# Fitting a minibinder to a Capnocytophaga protein

One leucine stood out at this site: sitting in a target loop, it offered the binder both a side chain to pack against and a backbone to hydrogen-bond with. It belonged to a transposase zinc-ribbon domain-containing protein from Capnocytophaga.

The target sequence: MKLFKGQSLLEFTERFKTDLDCEEYLASLKWEDGYCCRKCGHKKYQVRKDFSRTCNICGDTESPTAGTLFHRLKFGLRKAFFICFEMTTTTKGLSASQVARRYEISRQTAHYFMQKVREAMKSSESHKMNDSV

The starting minibinder, two helices joined by a loop: MEDEDDEEVFEKFQAARFMFIIALLMASFDGPDNPQQREKARKDIRKAYDEFEKARDEFRKRFQ

Predicted complex (target, then binder):
């Protein structure tokens, strides 16, 4: 039975055309349950052009990537999204050298990011995500 | 979801896996501790993992 992969990549590419598209997506995830200022707890805000949210009371501005592994990446957010997507679709391991060449980032940078993704995925699979409440 | 073809089942699995990876990276804190963001991130991981596990199980049943 043959697995389809090409059409999924095209749809992914059309959805995430820019770093800003990726920022919008992460913002939608981060504040899905509503905004709450990390500094003062106020719930009203203004949305910036980069989808950061600024608290109406204290003025604190929080980016969609703040406090996440996406924060302070040495490369653009769209590249990170594509690397993550490629890691979901290949049956053979994607190499850091292939990623570095394809996305024009250093091999060390690609290796570091890909290892963080793999470690997160391996930990969740090996330990069965147990969030007892 | 009746009569889903092989492509649709596979695409759902890939999408769920991608969502799970994103949730994991959103929960990986690289900065000052934020209890509200941490709690949100834990909820998002649980939801994304449940959807990924469901999609993975359906994929395995289809392509065993």
């Amino acid at each position: 039975m043959k697995l389809f992969k090409g059409q999924s990549l095209l749809e992914f590419t059309e959805r995430f055309k820019t770093d800003l598209d990726c920022e919008e997506y992460l913002a939608s995830l981060k504040w899905e349950d509503g905004y709450c200022c990390r500094k003062c707890g106020h719930k009203k805000y203004q949305v910036r052009k980069d989808f950061s949210r600024t608290c109406n009371i204290c003025g604190d501005t929080e980016s969609p990537t703040a406090g996440t592994l996406f924060h302070r990446l040495k490369f653009g957010l769209r590249k990170a999204f594509f690397i993550c997507f490629e890691m979901t679709t290949t049956t053979k391991g994607l190499s850091a050298s292939q990623v570095a060449r394809r996305y024009e980032i250093s091999r060390q940078t690609a290796h570091y990011f890909m290892q963080k993704v793999r470690e997160a995925m391996k930990s969740s699979e090996s330990h069965k995500m147990n969030d007892s409440v | 979801m009746e009569d889903e073809d092989d492509e649709e089942v596979f695409e759902k699995f890939q999408a769920a896996r991608f969502m799970f990876i994103i949730a994991l990276l959103m929960a990986s804190f690289d900065g000052p501790d934020n209890p509200q963001q941490r709690e949100k991130a834990r909820k998002d991981i649980r939801k994304a993992y449940d959807e990924f596990e469901k999609a993975r199980d359906e994929f395995r049943k289809r392509f065993q």

All structures and binding effects here were predicted, so experiments might tell a different story.

That leucine was target Leu69, and its partner was binder Leu25. The binder's first helix lay along a largely hydrophobic surface, while its second passed target Glu32. Each candidate carried binder substitutions made in the current lead, the best design so far, and was compared with it.

## The first helix and positions away from the interface

We began with p.Met26Phe, at the end of the first helix, where methionine touched target Leu26, Lys30, Thr68 and Phe70. Predicted affinity was far lower, and the binder could not be placed reliably. Perhaps a rigid ring could not fit where a flexible chain had.

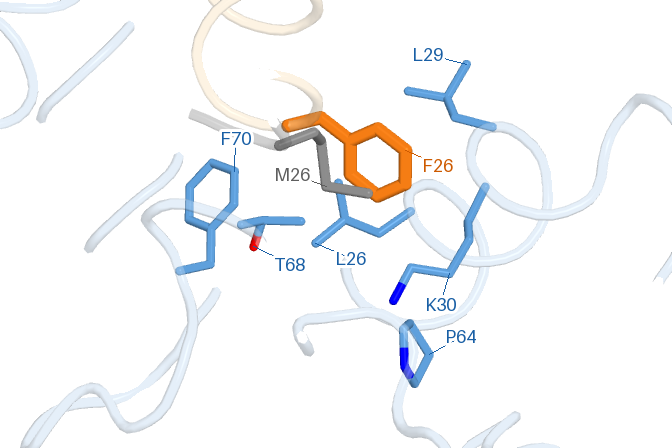
Here p.Met26Phe is shown with the old side chain in gray, the new in orange, and target residues including Leu26, Lys30, Thr68 and Phe70 in blue. The close-ups each come from a single predicted structure, whose polar contacts are dashed; a bond that most other predictions lack is treated as absent in the text.

Next came p.Gln14Ile with p.Ile45Ala. Gln14 rested against target Thr89, while Ile45, in the second helix, had no lasting target contact. The calculation favored the pair, which became the current lead. Ile14 kept Thr89 and added target Phe85, suggesting a better hydrophobic match, though neither substitution was tested alone.

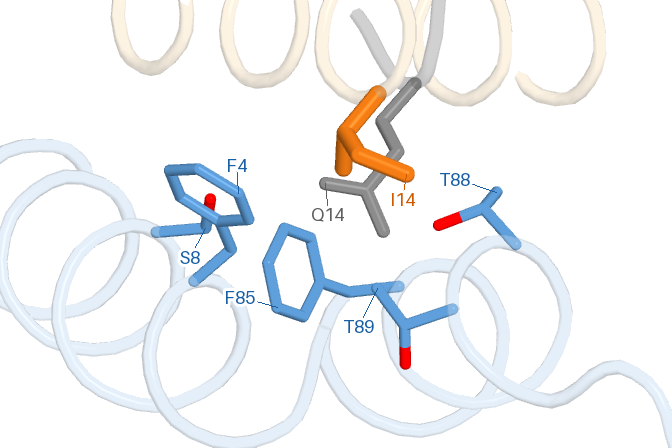
The substitution p.Gln14Ile is shown near target Phe85, Thr88 and Thr89.

Also in the first helix, p.Glu7Ala and p.Arg17Phe replaced a glutamate that grazed target Gln7 and an arginine that lay against target Thr88, hydrogen-bonding to its backbone. This candidate was strongly disfavored by the calculation, and no dependable binding arrangement emerged. Phenylalanine's side chain could not supply that bond, which was one possible cause.

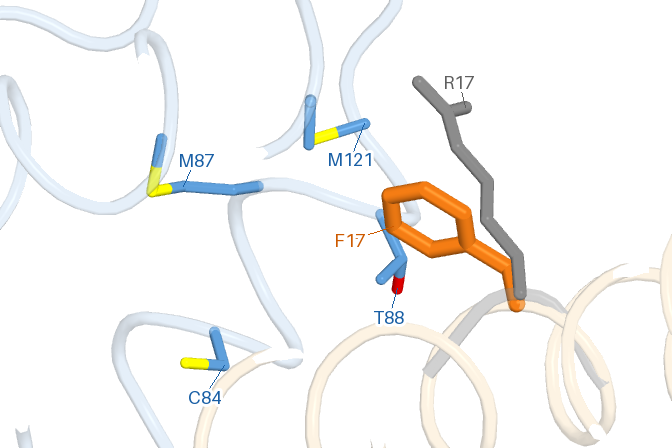
Overlaid on the earlier design's pose, p.Arg17Phe is shown near target Met87 and Thr88.

With p.Glu11Arg, the charge was reversed on a residue that touched target Gln7 and sat near the target's own Glu11. Predicted affinity stayed about level, and the current lead remained. Arginine only brushed target Ser8, so the repulsion it removed had probably mattered little.

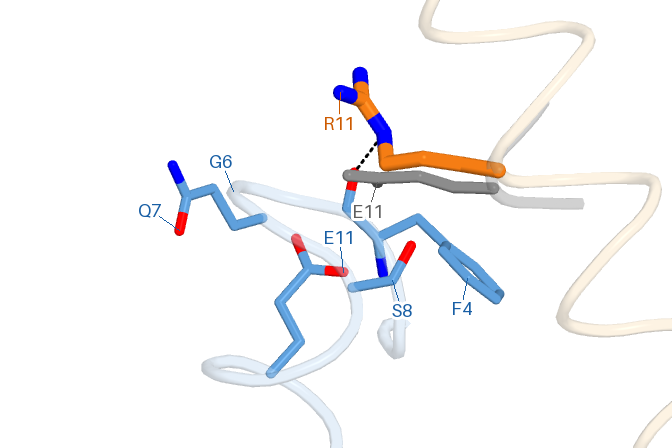
Target Gln7, Ser8 and Glu11 are drawn around p.Glu11Arg.

In the second helix, p.Glu53Arg changed a residue with no steady target partner. The calculation was indifferent, and the candidate was set aside. Arginine found no partner either, although binder Ile22 picked up target Tyr25.

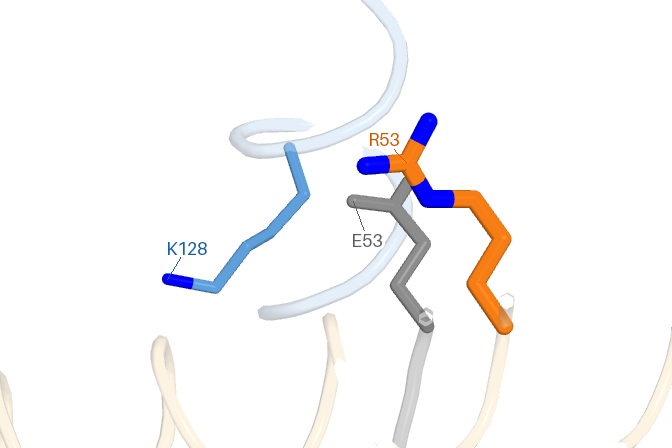
The substitution p.Glu53Arg is shown with target Lys128.

## Where loop met loop

The binder's loop received p.Phe29Gly and p.Asp33Leu. Phe29 had leaned on target Gly67, and Asp33 had no regular contact. Predicted affinity was higher, and both were carried forward. Leu33 now covered Gly67, while Gly29 skimmed target Gly67, Thr68 and Leu69. Moving the hydrophobic bulk along the loop may have improved the fit, despite losses that included binder Ser28's backbone bond to Leu69.

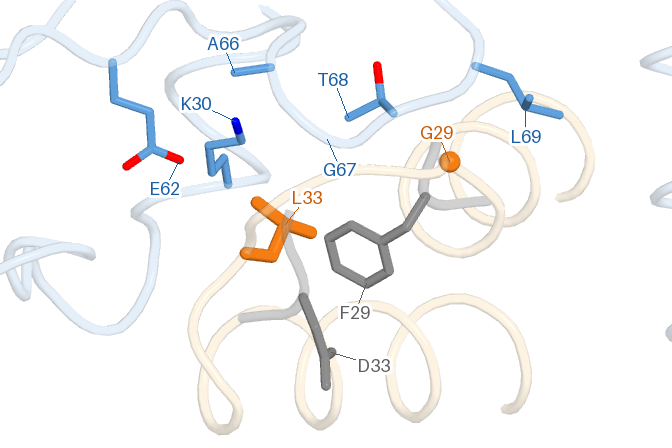
Both p.Phe29Gly and p.Asp33Leu are shown beside target Ala66 through Leu69.

Then came p.Leu25Ile, p.Ser28Asn and p.Glu53Arg together. Leu25 contacted target Leu69, Phe70, Phe113 and Val117, Ser28 touched Leu69, and Glu53 had no partner. The calculation favored this combination, making it the current lead.

Ile25 gave up Phe113 but kept the backbone bond to Leu69, and Asn28 added target Ala120. New backbone hydrogen bonds joined binder Gly29 to target Gly67 and binder Pro32 to target Arg38. Since Arg53 stayed unengaged and had been neutral earlier, the other two substitutions probably helped by reseating the loop.

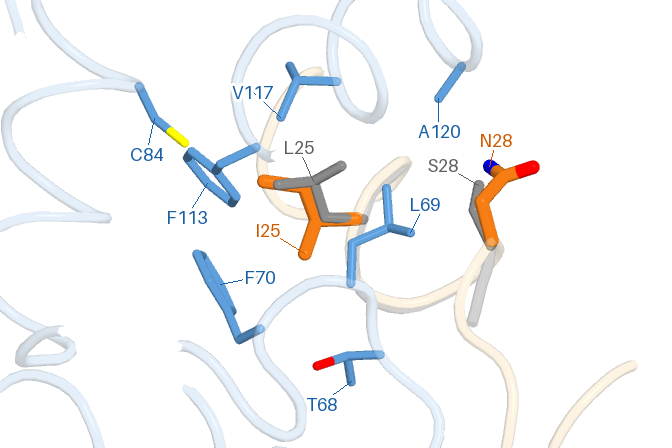
Target Leu69, Phe70, Val117 and Ala120 are drawn with p.Leu25Ile and p.Ser28Asn.

The pair p.Asp6Ser and p.Gly29Asp altered a first-helix residue that grazed target Phe4 and the glycine bonded to target Gly67. Predicted affinity was much lower. Ser6 made no lasting contact, Asp29 lost the backbone bond, and binder Pro32 lost its bond to target Arg38. The close approach of the loops may have left little room for aspartate, though its effect was not isolated.

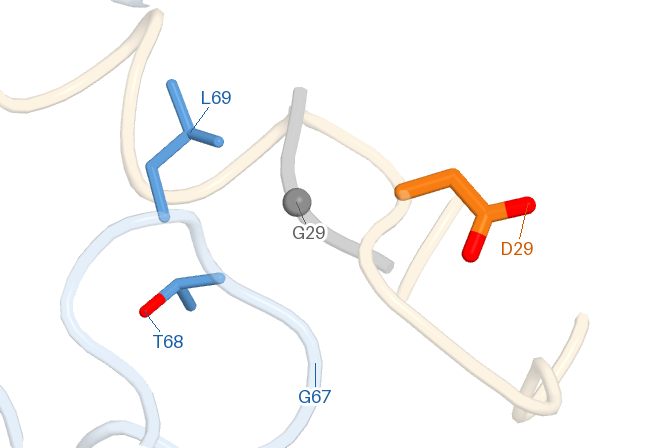
The substitution p.Gly29Asp is shown beside target Gly67, Thr68 and Leu69.

## Around target Leu29 and Thr88

In the first helix, p.Ala23Arg replaced an alanine that had no steady contact with the target. The calculation favored it, and it joined the current lead. Arg23 lay against target Leu29, hydrogen-bonded to its backbone and formed a salt bridge with target Glu32. Its reach and charge apparently suited this acidic edge, even as binder Lys40 gave up its own bond to Leu29.

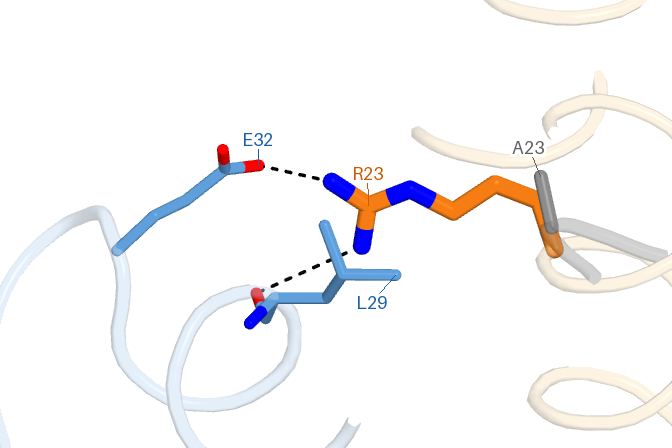
Target Leu29 and Glu32 are drawn beside p.Ala23Arg.

A turn along, p.Met26Ile replaced the methionine, which now touched target Leu29, Lys30 and Thr68. The result was far lower predicted affinity. Isoleucine traded Lys30 for target Leu26, and the binder's loop lost contacts with target Ala66 and Arg38. Branching near the backbone may have disturbed the adjoining loop.

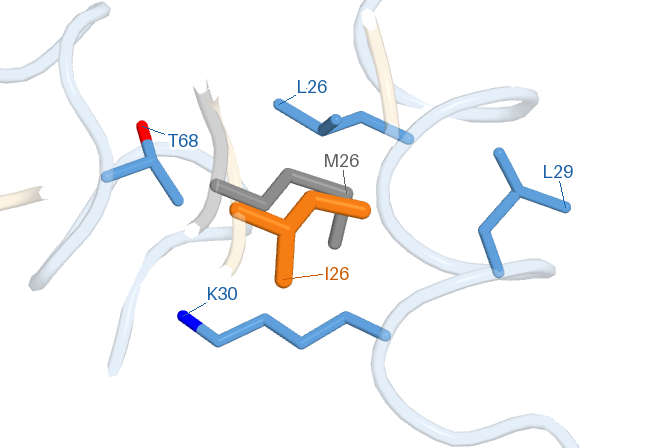
The substitution p.Met26Ile is shown among target Leu26, Leu29, Lys30 and Thr68.

With p.Arg17His, we returned to the arginine bonded to target Thr88. Predicted affinity hardly moved, so arginine stayed. Histidine preserved both the packing and the hydrogen bond to the backbone, suggesting that these counted for more than a full positive charge.

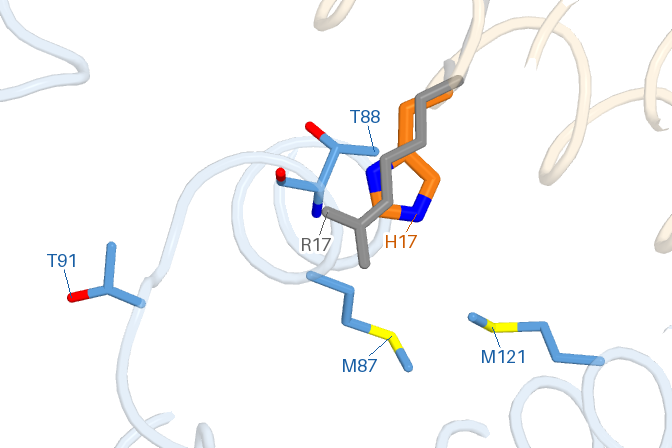
Target Met87, Thr88 and Thr91 are drawn near p.Arg17His.

Another candidate combined p.Arg17Gly, p.Arg23Lys and p.Tyr49Phe. Arg17 held target Thr88, Arg23 held target Leu29 and Glu32, and Tyr49, in the second helix, brushed target Ser124 and Glu125. The calculation disfavored it. Phe49 settled against those same neighbors and Lys23 kept the salt bridge, but neither Gly17 nor Lys23 bonded to the target's backbone. Those losses plausibly outweighed the added packing.

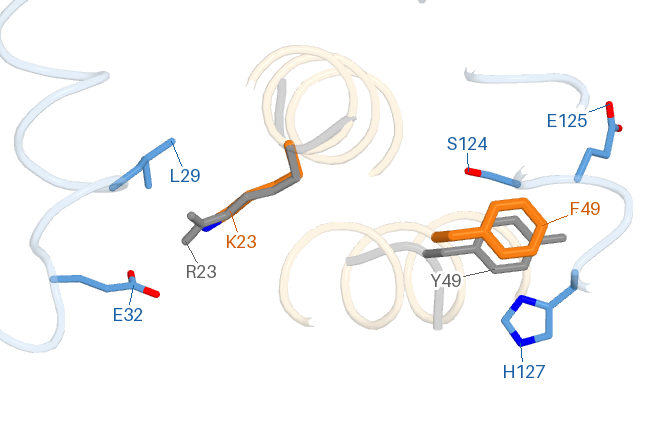
Both p.Tyr49Phe and p.Arg23Lys are shown with target Leu29, Glu32, Ser124 and Glu125.

Next, p.Met26Ile was paired with p.Gln36Glu, changing the methionine against target Leu29, Lys30 and Thr68 and an unengaged second-helix glutamine. Predicted affinity was sharply lower. Ile26 touched target Leu26 and Leu29 only, Glu36 found no partner, and the loop's bonds to target Arg38 disappeared. Isoleucine's result alone made it the likelier cause.

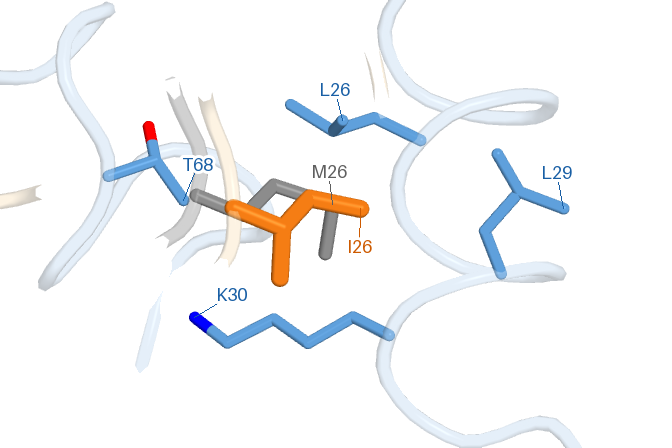
Target Leu26, Leu29, Lys30 and Thr68 are drawn around p.Met26Ile.

## Along the first helix and into the loop

In this current lead, p.Glu11Arg replaced a glutamate still close to the like-charged target Glu11. The calculation showed no real preference, and the substitution was not kept. Arginine made only glancing contact with that target residue, consistent with a peripheral position.

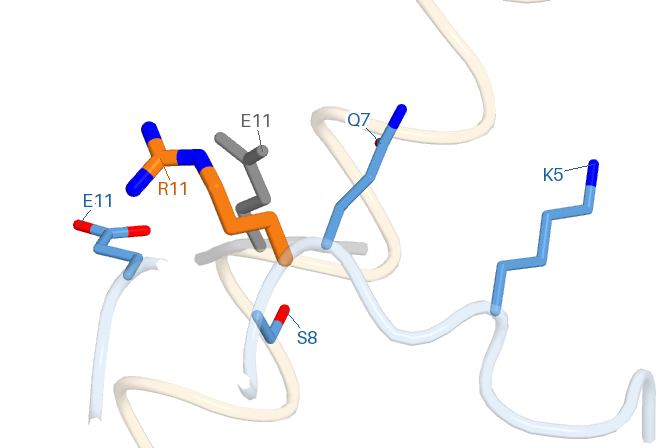
The substitution p.Glu11Arg is shown near target Lys5, Gln7, Ser8 and Glu11.

The combination of p.Met26Ile and p.Asn34Ala changed the methionine beside target Lys30 and a loop asparagine bonded to the backbone of target Arg38. Predicted affinity was lower. Ile26 met target Leu26 and Leu29, Ala34 touched target Cys36, and binder Gly29 and Pro32 lost their backbone bonds. The loop seemed to have loosened.

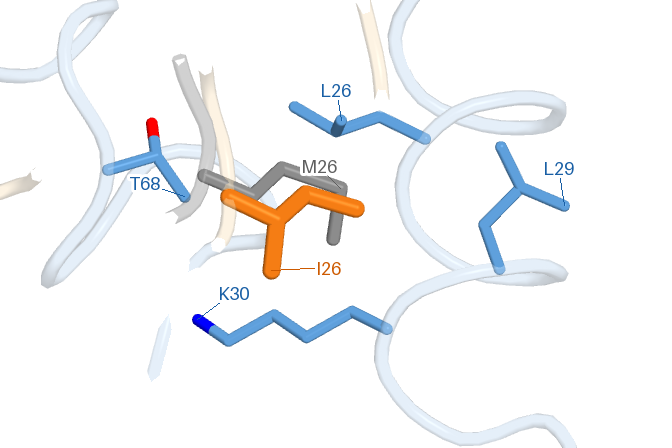
This candidate's p.Met26Ile is shown with target Leu26, Leu29, Lys30 and Thr68.

Then p.Met26Ile came with p.Asp50Arg, altering the same methionine and a second-helix aspartate without a target partner. This pair was disfavored by the calculation. Arg50 stayed unengaged, Ile26 exchanged target Lys30 for Leu26, and binder Phe18 and Ile22 lost some aromatic packing. Every isoleucine variant here lacked the Lys30 contact, perhaps for want of methionine's reach, but the contacts did not explain why the penalties differed in size.

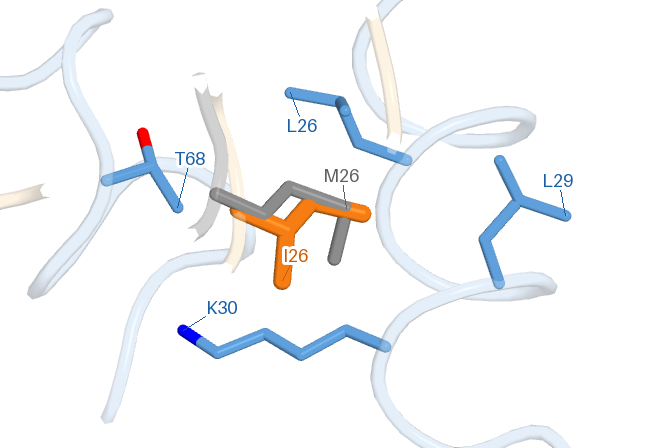
Target Leu26, Leu29, Lys30 and Thr68 are shown beside p.Met26Ile.

With p.Leu24Ala and p.Asn34Ala, a first-helix leucine on target Ala120 and Met121 was shortened along with the asparagine bonded to target Arg38. Predicted affinity was essentially unchanged, and the current lead stood. Both alanines kept their packing partners, though the Asn34 hydrogen bond went, as did binder Arg23's bond to target Leu29. New contacts from binder Phe20 to target Met121 and Glu125 may have compensated.

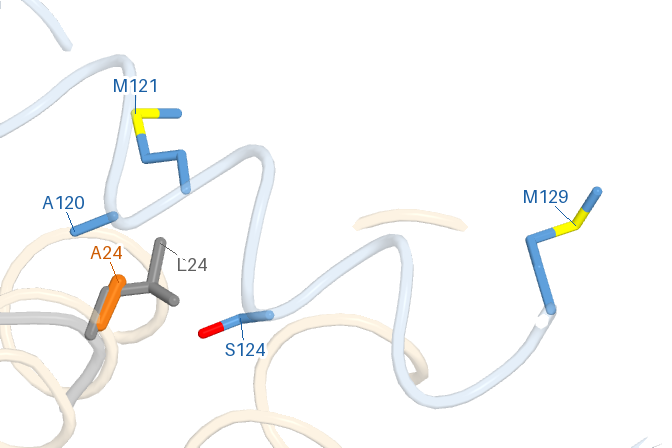
The substitution p.Leu24Ala is shown near target Ala120, Met121 and Ser124.

## The whole interface

The best design overall carried p.Gln14Ile, p.Ala23Arg, p.Leu25Ile, p.Ser28Asn, p.Phe29Gly, p.Asp33Leu, p.Ile45Ala and p.Glu53Arg. Its predicted affinity was far higher than the starting design's, and its interface was modelled with confidence.

Its sequence: MEDEDDEEVFEKFIAARFMFIIRLIMANGDGPLNPQQREKARKDARKAYDEFRKARDEFRKRFQ

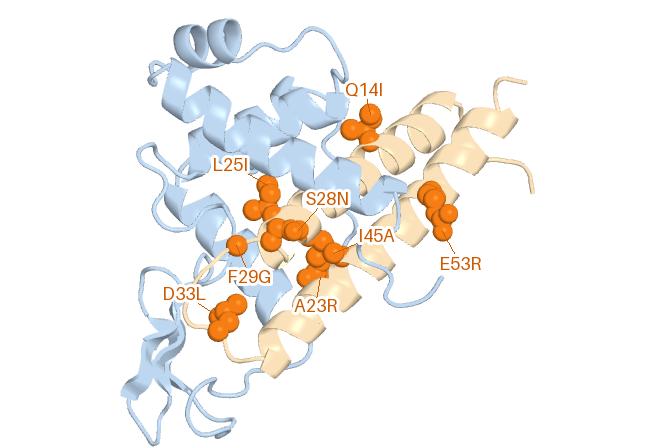
The final complex is shown with the target in pale blue, the binder in pale orange and the side chains that differ from the start as orange spheres.

So what did this target want? The predictions favored a hydrophobic helical face, with binder Ile14, Phe18, Ile21, Ile22 and Ile25 covering the surface from target Thr89 to Leu69, although positions 18, 21 and 22 were never varied. At the edges of that face, they favored a hydrogen-bonding arginine or histidine at binder position 17 and an arginine at 23, facing target Leu29 and Glu32. They preferred flexible methionine at 26, followed by a close-fitting loop whose Asn28, Gly29 and Leu33 were supported only in combinations.

Charge reversals at binder positions 11 and 53 brought no predicted gain alone. The calculations argued against phenylalanine or isoleucine at 26 and, less directly, against aspartate at 29 or a side chain unable to hydrogen-bond at 17.